Design review: a nanobody against a DUF7811 domain-containing protein

The target is a DUF7811 domain-containing protein from Chlamydomonadales, an order of green algae; the sequence used may be a single domain of it. "DUF" marks a domain of unknown function.

Target sequence: MHRKQLVRPMPTWEEQSLCIGATFSVAATNGMDDTRRVSIEGFCQSVDYLFASVQDALESDLGGEVLMHERQIKSGLHEVLKLTVAVPFLFGVPPQLEVLNEAIRTGGGIVDRVRHVWLIQAGSGL

The site considered here combines strand residues E65, V66, L67 and A86 with loop residues N30, G31, M32, D33, D34, G63, G64, P88, F89, P94 and Q121. It is a mixed surface. M32, L67, P88 and F89 offer greasy contacts, E65, D33 and D34 bring negative charge, and the glycines leave backbone exposed for hydrogen bonding.

The binder is a nanobody of 114 residues, numbered sequentially along the chain shown rather than by an antibody scheme. Its three binding loops are CDR1, CDR2 and CDR3. Every pose and every binding effect below comes from computation; nothing was measured at the bench.

Starting design: QVQLVESGGGLVQAGGSLRLSCAASGSSLADDSVGWYRQAPGKQRELVAAILRKGKTGYADSVKGRFTLSRDNAKNTVYLQMNSLKPEDTAVYYCNVGAGDHYWGQGTQVTVSS

Structure prediction before any mutation:
């Protein structure tokens, strides 16, 4: 559950979301071992601008691909962007996760949550 | 199940070039990701270059500008062109496909002398 929190001249991610109502979710793997994933979620003013920033980074610095993207409009004008990307050196040395996070921020994204997920295959999907 | 064979390694002087091959049988590489890894004695295996399903390539910082990946779908083979080789590139080189089957071949030895 996310709560609005007004603190200072710098607006919170909740305040920015309430002004424009856009959210994003970026799922990332290294494109080689999809049992390890990172989910980056947050808020943005423009899903188009955020998507363009991530695409530019994938083409220039990250050496990655967009595998899937989807845009939805919910609750009136609230947009949701869902991206799945492959970044070969996501967990490399130095890890490119930080470059992906910076591309999201450059695209106007306020990162709310970064989660690391390992898929354990014991009994799953049988 | 894909079977992968690495070849093209050898002994080369610093500044030289080699082209490694990753040839597949049993299935096509055309729509899969392929990574080149290397392992020097006493070190962990590390990814040095990858070509993703849609053809995008990525390189480790230590090899950018010197190593180039390419794919030949007609031969079901991925190549790693290694230029301006350094002694630090000395390792056994392996290729592998994306997630799914974790099959490591024998690799191909690259030795770069000073």
């Amino acid at each position: 559950m996310h709560r609005k929190q007004l603190v200072r001249p710098m607006p919170t991610w909740e305040e920015q979301s309430l002004c424009i109502g856009a959210t994003f979710s970026v799922a990332a793997t290294n494109g080689m071992d999809d049992t390890r994933r990172v989910s980056i979620e947050g808020f943005c003013q423009s899903v188009d601008y955020l998507f363009a920033s991530v695409q530019d980074a994938l083409e220039s610095d990250l050496g990655g691909e967009v595998l899937m993207h989807e845009r939805q409009i919910k609750s009136g004008l609230h947009e949701v962007l869902k991206l799945t990307v492959a970044v070969p050196f996501l967990f490399g040395v130095p890890p490119q996760l930080e470059v992906l996070n910076e591309a999201i921020r450059t695209g106007g994204g306020i990162v709310d949550r970064v989660r690391h997920v390992w898929l354990i295959q014991a009994g799953s999907g049988l | 199940q894909v079977q992968l064979v690495e070849s093209g390694g050898g002994l080369v002087q610093a500044g030289g070039s080699l082209r490694l091959s990753c040839a597949a049988s049993g299935s096509s590489l055309a729509d899969d990701s392929v990574g080149w890894y290397r392992q020097a004695p006493g070190k962990q295996r590390e990814l040095v270059a990858a070509i993703l399903r849609k053809g995008k390539t990525g390189y480790a910082d230590s090899v950018k500008g010197r190593f180039t990946l390419s794919r030949d779908n007609a031969k079901n083979t991925v190549y790693l062109q290694m230029n301006s080789l350094k002694p630090e590139d000395t390792a056994v080189y392996y290729c592998n496909v994306g997630a799914g089957d974790h099959y490591w071949g024998q690799g191909t030895q690259v030795t770069v002398s000073s």

This design is the first incumbent, and the model gives it no settled pose on the target. Each trial changes the incumbent of the moment, and a mutation is carried forward only if it comes out ahead.

Trial 1. The mutation is G58D, in CDR2. G58 has no side chain beyond a hydrogen, and without a reliable pose for the incumbent, its contacts cannot be read. D58 is inferior by the score, so the incumbent stays. The variant has no dependable pose either, so contacts do not explain the result. An added negative charge may sit poorly against a target surface that already carries several acids.

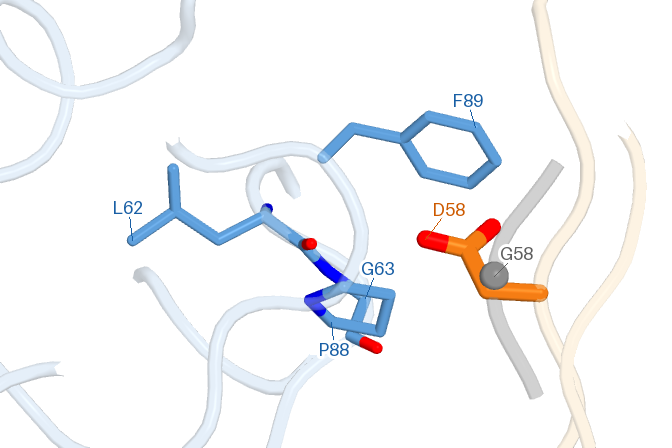
Close-up of G58D with target residues L62, G63, P88 and F89; the old side chain is gray, the new one orange and the target blue. These views use one predicted model apiece and draw its polar contacts as dashes; some don't hold up in repeat predictions, and the text doesn't count them.

Trial 2. The mutation is L52F, also in CDR2, which exchanges a branched aliphatic side chain for a larger, flat aromatic one. What L52 touches in the incumbent is again unknown. The change is predicted to be harmful, and L52 is kept. With no trustworthy pose before or after, the model offers no contact-level reason.

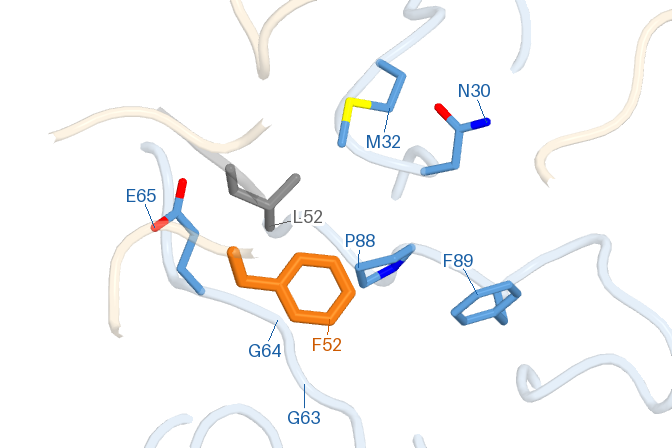
Close-up of L52F with target residues N30, M32, G63, G64, E65, P88 and F89.

Trial 3. The mutation is S33K, in CDR1, replacing a small polar side chain with a long, positively charged one. The contacts of S33 cannot yet be assigned. K33 comes out behind in the prediction, and the incumbent is unchanged. The target has acids that a lysine might pair with, but no confident placement shows it doing so, and the cause stays open.

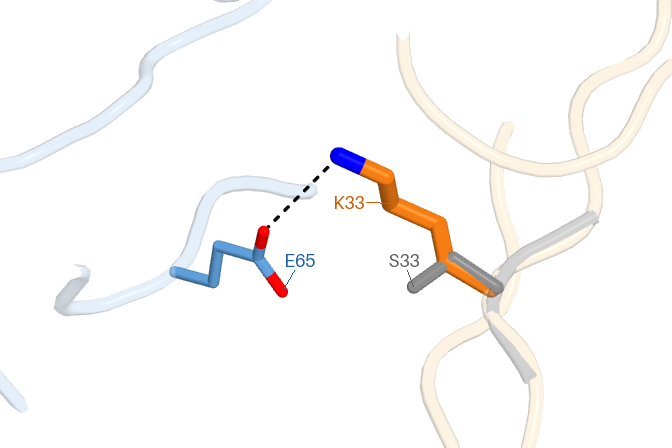
Close-up of S33K, with the old binder laid onto the new pose, and target residue E65.

Trial 4. The mutation is K54F, near the tip of CDR2. It trades a charged, flexible side chain for an aromatic one, and K54 has no contacts that can be read with confidence. F54 is superior by the score and becomes part of the incumbent. A confident contact now appears: F54 packs against E65 and L67, while its backbone hydrogen-bonds to E65. The likely gain is a broad hydrophobic surface placed against L67.

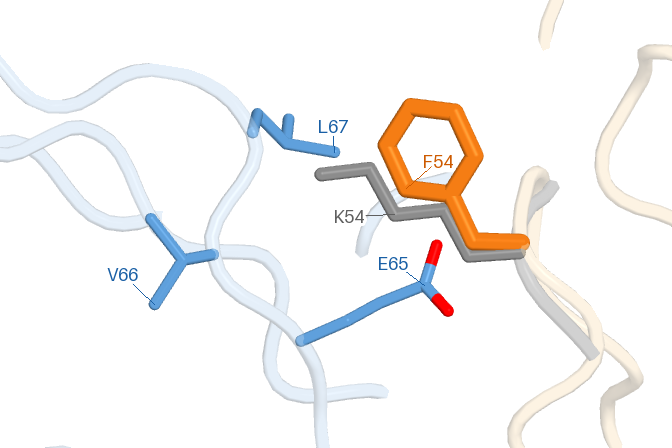
Close-up of K54F with target residues E65, V66 and L67.

Trial 5. The mutation is F54V, at the same position. F54 packs on E65 and L67 and makes a backbone hydrogen bond to E65. V54 is predicted to be strongly harmful, so F54 remains. The confident pose disappears with it. Valine is hydrophobic too, but it is smaller and has no ring, so it probably covers too little of this patch.

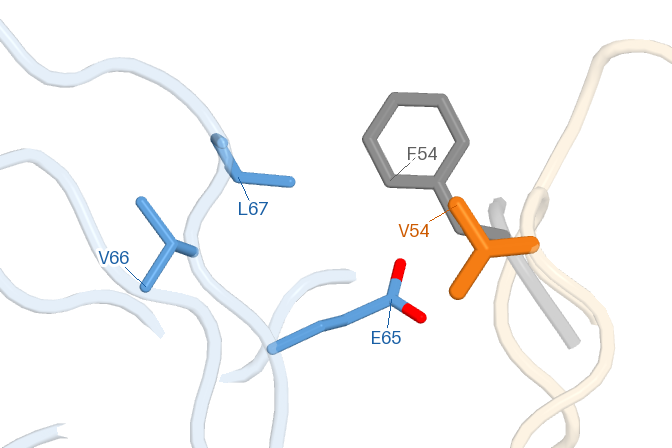
Close-up of F54V, with the variant laid onto the earlier design's pose, and target residues E65, V66 and L67.

Trial 6. The mutation is A99P, in CDR3. A99 makes no steady contact with the target, though the neighboring framework residue L47 packs on M32. P99 comes out ahead in the prediction and joins the incumbent. It lies close to G31, M32, D33 and D34 but touches them only lightly, and L47 loses its packing on M32. As the direct contacts are so slight, the benefit may come from proline's stiffness holding the loop in a suitable shape.

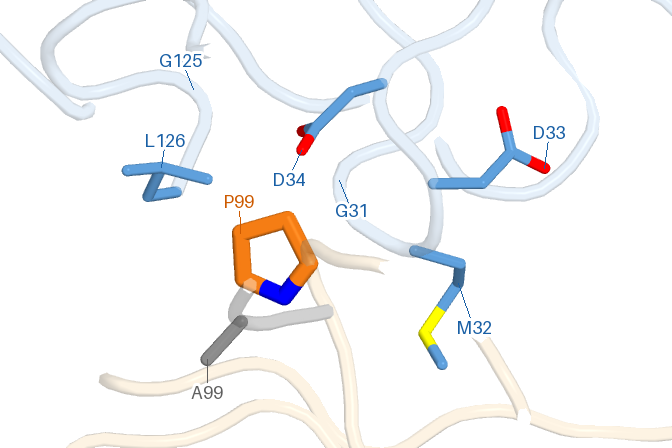
Close-up of A99P with target residues G31, M32, D33, D34, G125 and L126.

Trial 7. The mutation is F54E, which puts a negatively charged side chain where F54 packs on E65 and L67. The backbone hydrogen bond from residue 54 to E65 is also at stake. E54 is far inferior by the score, and F54 is retained. No confident pose survives. Repulsion between the new glutamate and the target's E65 is a plausible cause, on top of the lost aromatic surface.

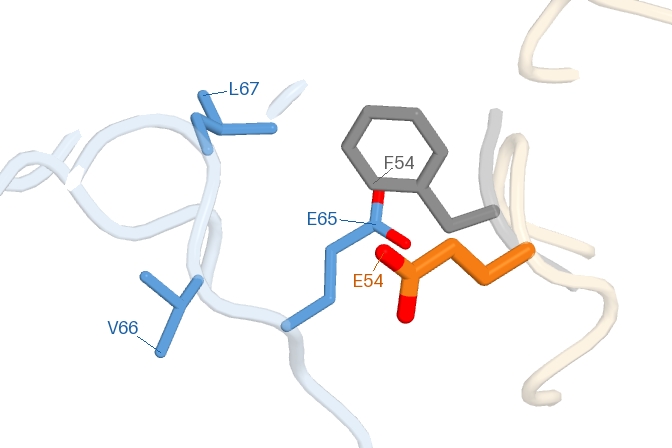
Close-up of F54E with target residues E65, V66 and L67.

Trial 8. The mutation is G58R, returning to the position of the first trial with a long, positive side chain. In the incumbent, G58 makes only faint contact with the target's G63 and F89. R58 falls far behind in the prediction, and the glycine stays. The variant has no reliable pose. Bulk is the likely problem, since G58 already lies against the target and leaves little room for a long side chain.

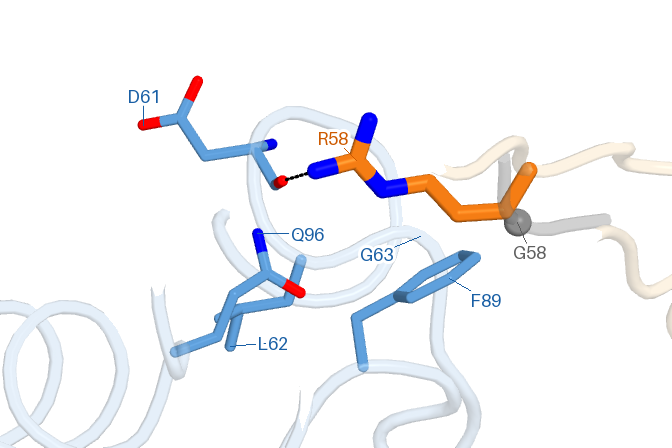
Close-up of G58R with target residues D61, L62, G63, F89 and Q96.

Trial 9. The mutation is H102L, in CDR3. The H102 side chain hydrogen-bonds to the backbone of M32, so the change gives up a polar contact for a purely hydrophobic side chain. L102 is predicted to be helpful and enters the incumbent. It packs on M32 and D33, and the framework residue Y37 now packs on M32 as well, while A50 lets go of M32. Leucine probably suits the greasy side chain of M32 better than histidine does.

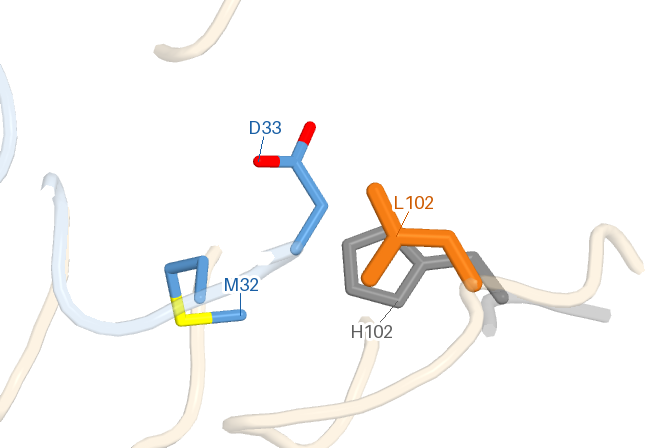
Close-up of H102L with target residues M32 and D33.

Trial 10. The mutation is S33R, in CDR1. The pose is now clear enough to show the S33 side chain hydrogen-bonding to the backbone of G31. R33 is predicted to be severely harmful, and S33 holds its place. The confident pose is lost. Arginine can form hydrogen bonds too, so the likelier trouble is its size in a spot where a small side chain sits close to the target.

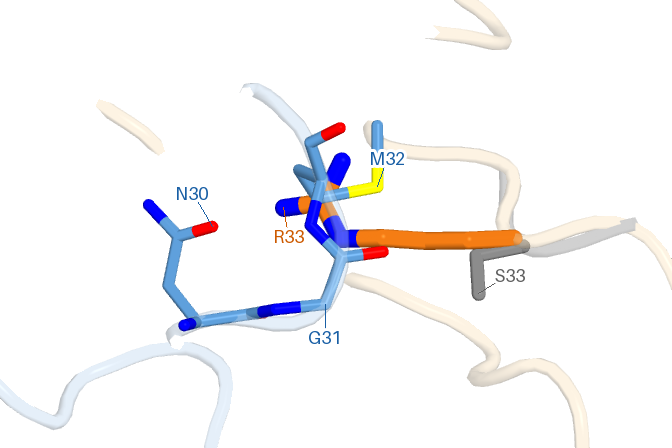
Close-up of S33R, with the variant laid onto the earlier design's pose, and target residues N30, G31 and M32.

Trial 11. The mutation is R53N, in CDR2. R53 contacts the target through its backbone, which hydrogen-bonds to E65. N53 is inferior by the score, and the arginine is kept. The same backbone hydrogen bond is still present, so the listed contacts do not account for the drop. Losing a positive charge near the acidic E65 may contribute.

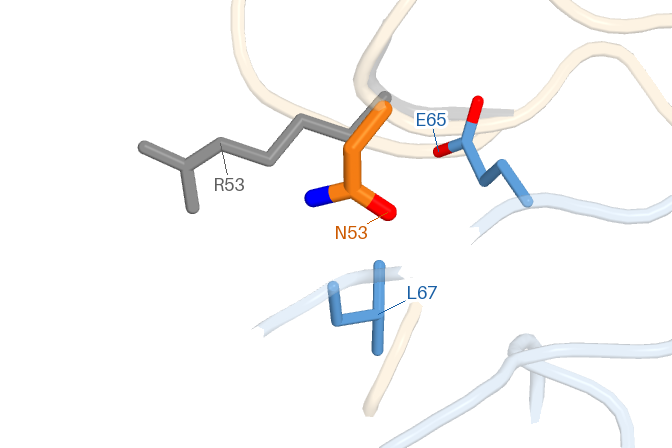
Close-up of R53N with target residues E65 and L67.

Trial 12. The mutation is Y59W, at the end of CDR2, swapping one large aromatic side chain for a larger one. Y59 just reaches F89. W59 comes out behind in the prediction, so Y59 stays. It meets F89 just as lightly as the tyrosine did, and the contacts give no explanation for the loss.

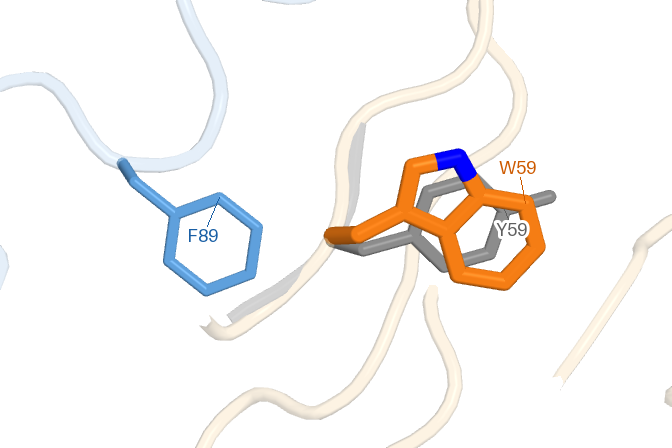
Close-up of Y59W with target residue F89.

Trial 13. The mutation is K56S, in CDR2. K56 is busy in the incumbent: its side chain hydrogen-bonds to the backbone of E59, it packs on E59, G63, G64 and E65, and its own backbone hydrogen-bonds to E65. S56 is superior by the score and is carried forward. The contacts with E59 and G63 are gone, but the serine side chain hydrogen-bonds to the backbone of G64 and to E65. Packing on G64 and E65 and the backbone hydrogen bond to E65 all remain. A short polar side chain seems to fit this glycine-lined stretch better than a long one.

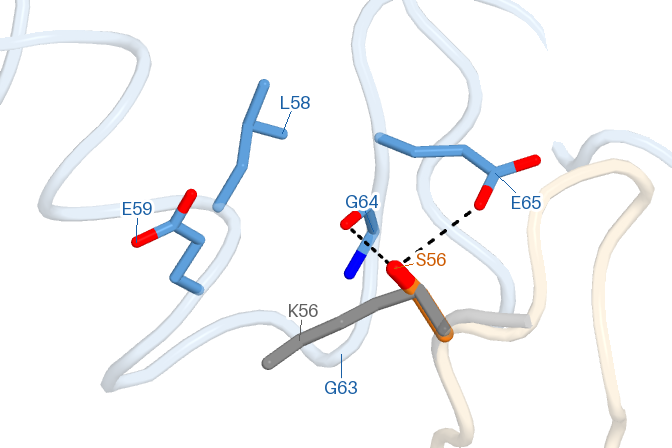
Close-up of K56S with target residues L58, E59, G63, G64 and E65.

Trial 14. The mutation is P99M, in CDR3, replacing a rigid residue with a long, flexible, hydrophobic one. P99 grazes G31, M32 and D34. M99 is far inferior by the score, and P99 is retained. It still brushes M32 and D34, but the neighboring G100 loses its backbone-to-backbone hydrogen bond with M32. That fits the idea that proline helps by steadying the loop rather than by its own contacts.

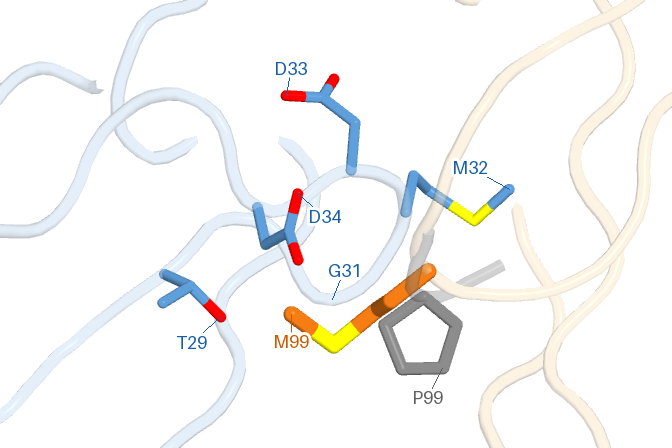
Close-up of P99M with target residues T29, G31, M32, D33 and D34.

Trial 15. The mutation is G58T, which adds a modest, branched side chain where G58 lightly meets G63, P88 and F89. T58 is predicted to be harmful, and the glycine stays. T58 itself packs more fully on those three residues, and G55 gains a backbone hydrogen bond to E65. In exchange, L52 no longer packs on A86, and S56 loses its side-chain hydrogen bond to the backbone of G64. The added bulk may cost more around it than it earns directly.

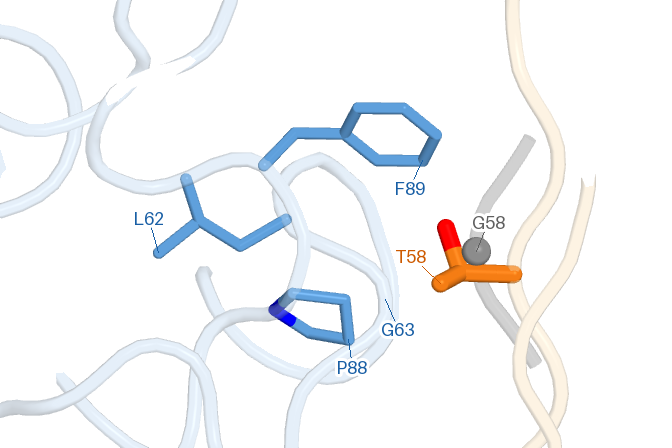
Close-up of G58T with target residues L62, G63, P88 and F89.

Trial 16. The mutation is S33R once more, now in an incumbent that also carries S56. The S33 side chain still hydrogen-bonds to the backbone of G31. R33 again falls far behind in the prediction, and S33 remains. The confident pose vanishes as before, so the change at position 56 does not make room for arginine here.

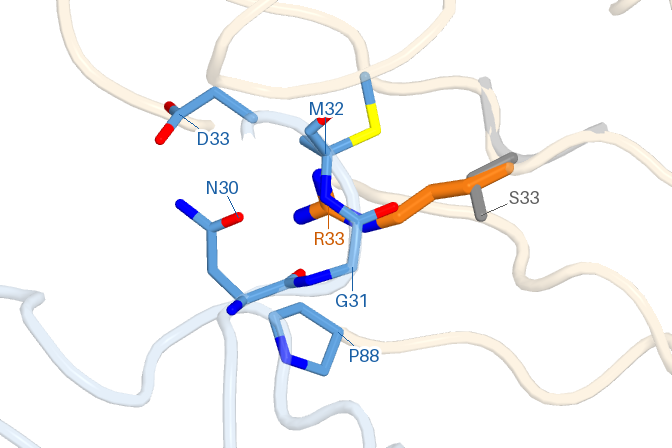
Close-up of S33R, with the variant laid onto the earlier design's pose, and target residues N30, G31, M32, D33 and P88.

Trial 17. The mutation is G98Y, at the start of CDR3, putting a large aromatic side chain in place of a glycine that lightly touches G31 and M32. Y98 is predicted to be strongly harmful, and the incumbent keeps G98. No dependable pose is left. The glycine sits near the target, so a side chain as big as tyrosine probably has nowhere to go without disturbing the fit.

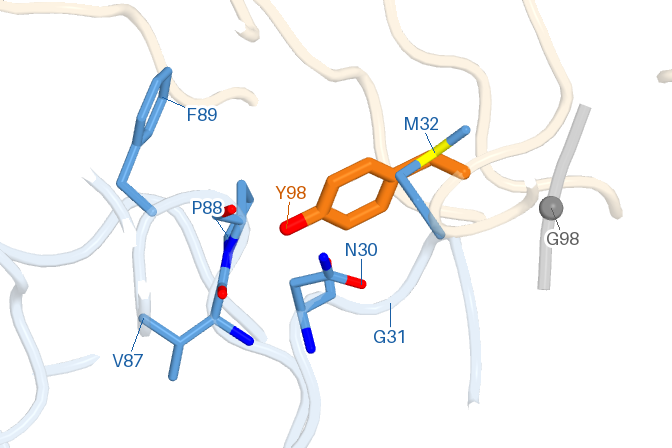
Close-up of G98Y, with the variant laid onto the earlier design's pose, and target residues N30, G31, M32, V87, P88 and F89.

Trial 18. The mutation is V34L, in CDR1, a small enlargement from one aliphatic side chain to another. V34 makes slight contact with M32. L34 is inferior by the score, and V34 is kept. Its contact with M32 is as slight as before, so the interface does not reveal why the longer side chain costs anything.

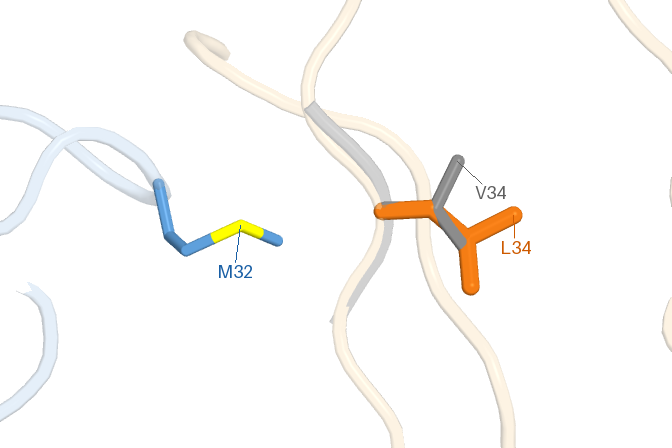
Close-up of V34L with target residue M32.

Trial 19. The mutation is S33Y, in CDR1, bringing an uncharged aromatic side chain to the spot where the S33 side chain hydrogen-bonds to the backbone of G31. Y33 comes out far behind in the prediction, and the serine stays. The confident pose is lost here too. As tyrosine carries no charge, size looks like the more likely shared problem at this position.

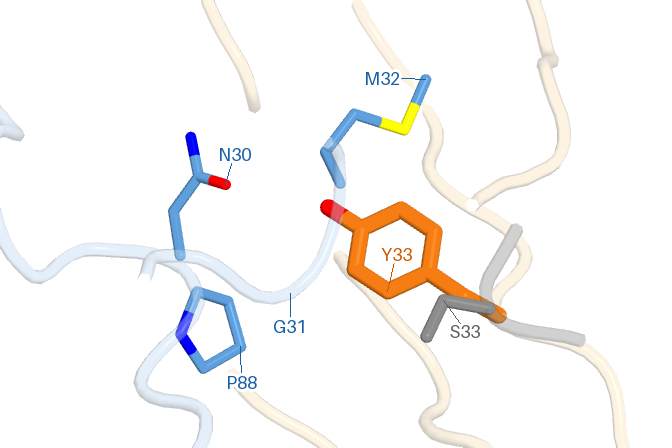
Close-up of S33Y with target residues N30, G31, M32 and P88.

The best design overall is the incumbent from trial 13, which carries K54F/K56S/A99P/H102L and is predicted to be far superior to the start.

Final design: QVQLVESGGGLVQAGGSLRLSCAASGSSLADDSVGWYRQAPGKQRELVAAILRFGSTGYADSVKGRFTLSRDNAKNTVYLQMNSLKPEDTAVYYCNVGPGDLYWGQGTQVTVSS

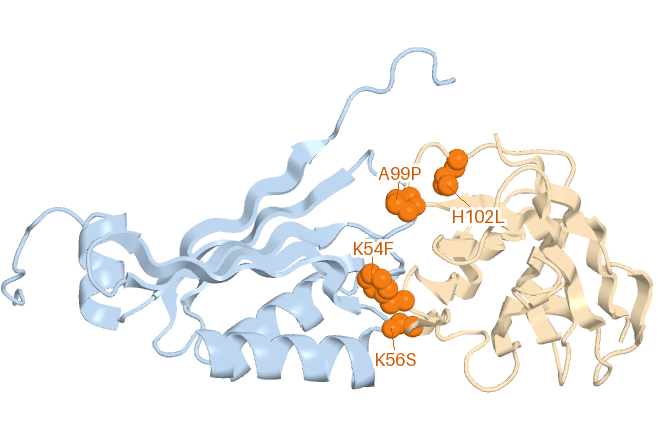
The whole final complex, with the target pale blue, the binder pale orange, and the side chains that differ from the start as orange spheres.

What this target wants, as far as the predictions go, is a CDR2 laid along E65 and its neighbors and a CDR3 that meets M32. In CDR2, R53, F54 and S56 all hydrogen-bond to E65 through their backbones. Position 54 favors a large aromatic side chain: lysine, valine and glutamate all rank below phenylalanine. Position 56 favors a short polar one that can reach G64 and E65. L52 packs on G64, E65, A86 and P88, while L47, A50 and A60 cover P88 and F89; of these, only L52 was varied, and phenylalanine ranked lower there, before any confident pose existed.

In CDR3, leucine at 102 is favored over histidine against M32 and D33, with Y37 adding to the contact. Proline at 99 is favored over both alanine and methionine, probably for its stiffness, while G100 supplies a backbone hydrogen bond to M32.

The predictions also favor staying small where the binder runs close to the target. S33 outranks lysine, arginine and tyrosine, G58 outranks aspartate, arginine and threonine, and G98 outranks tyrosine. Y59, V34 and R53 are best left alone, though their contacts do not show why. Above all, avoid negative charge facing E65, and bulk at positions 33, 58 and 98.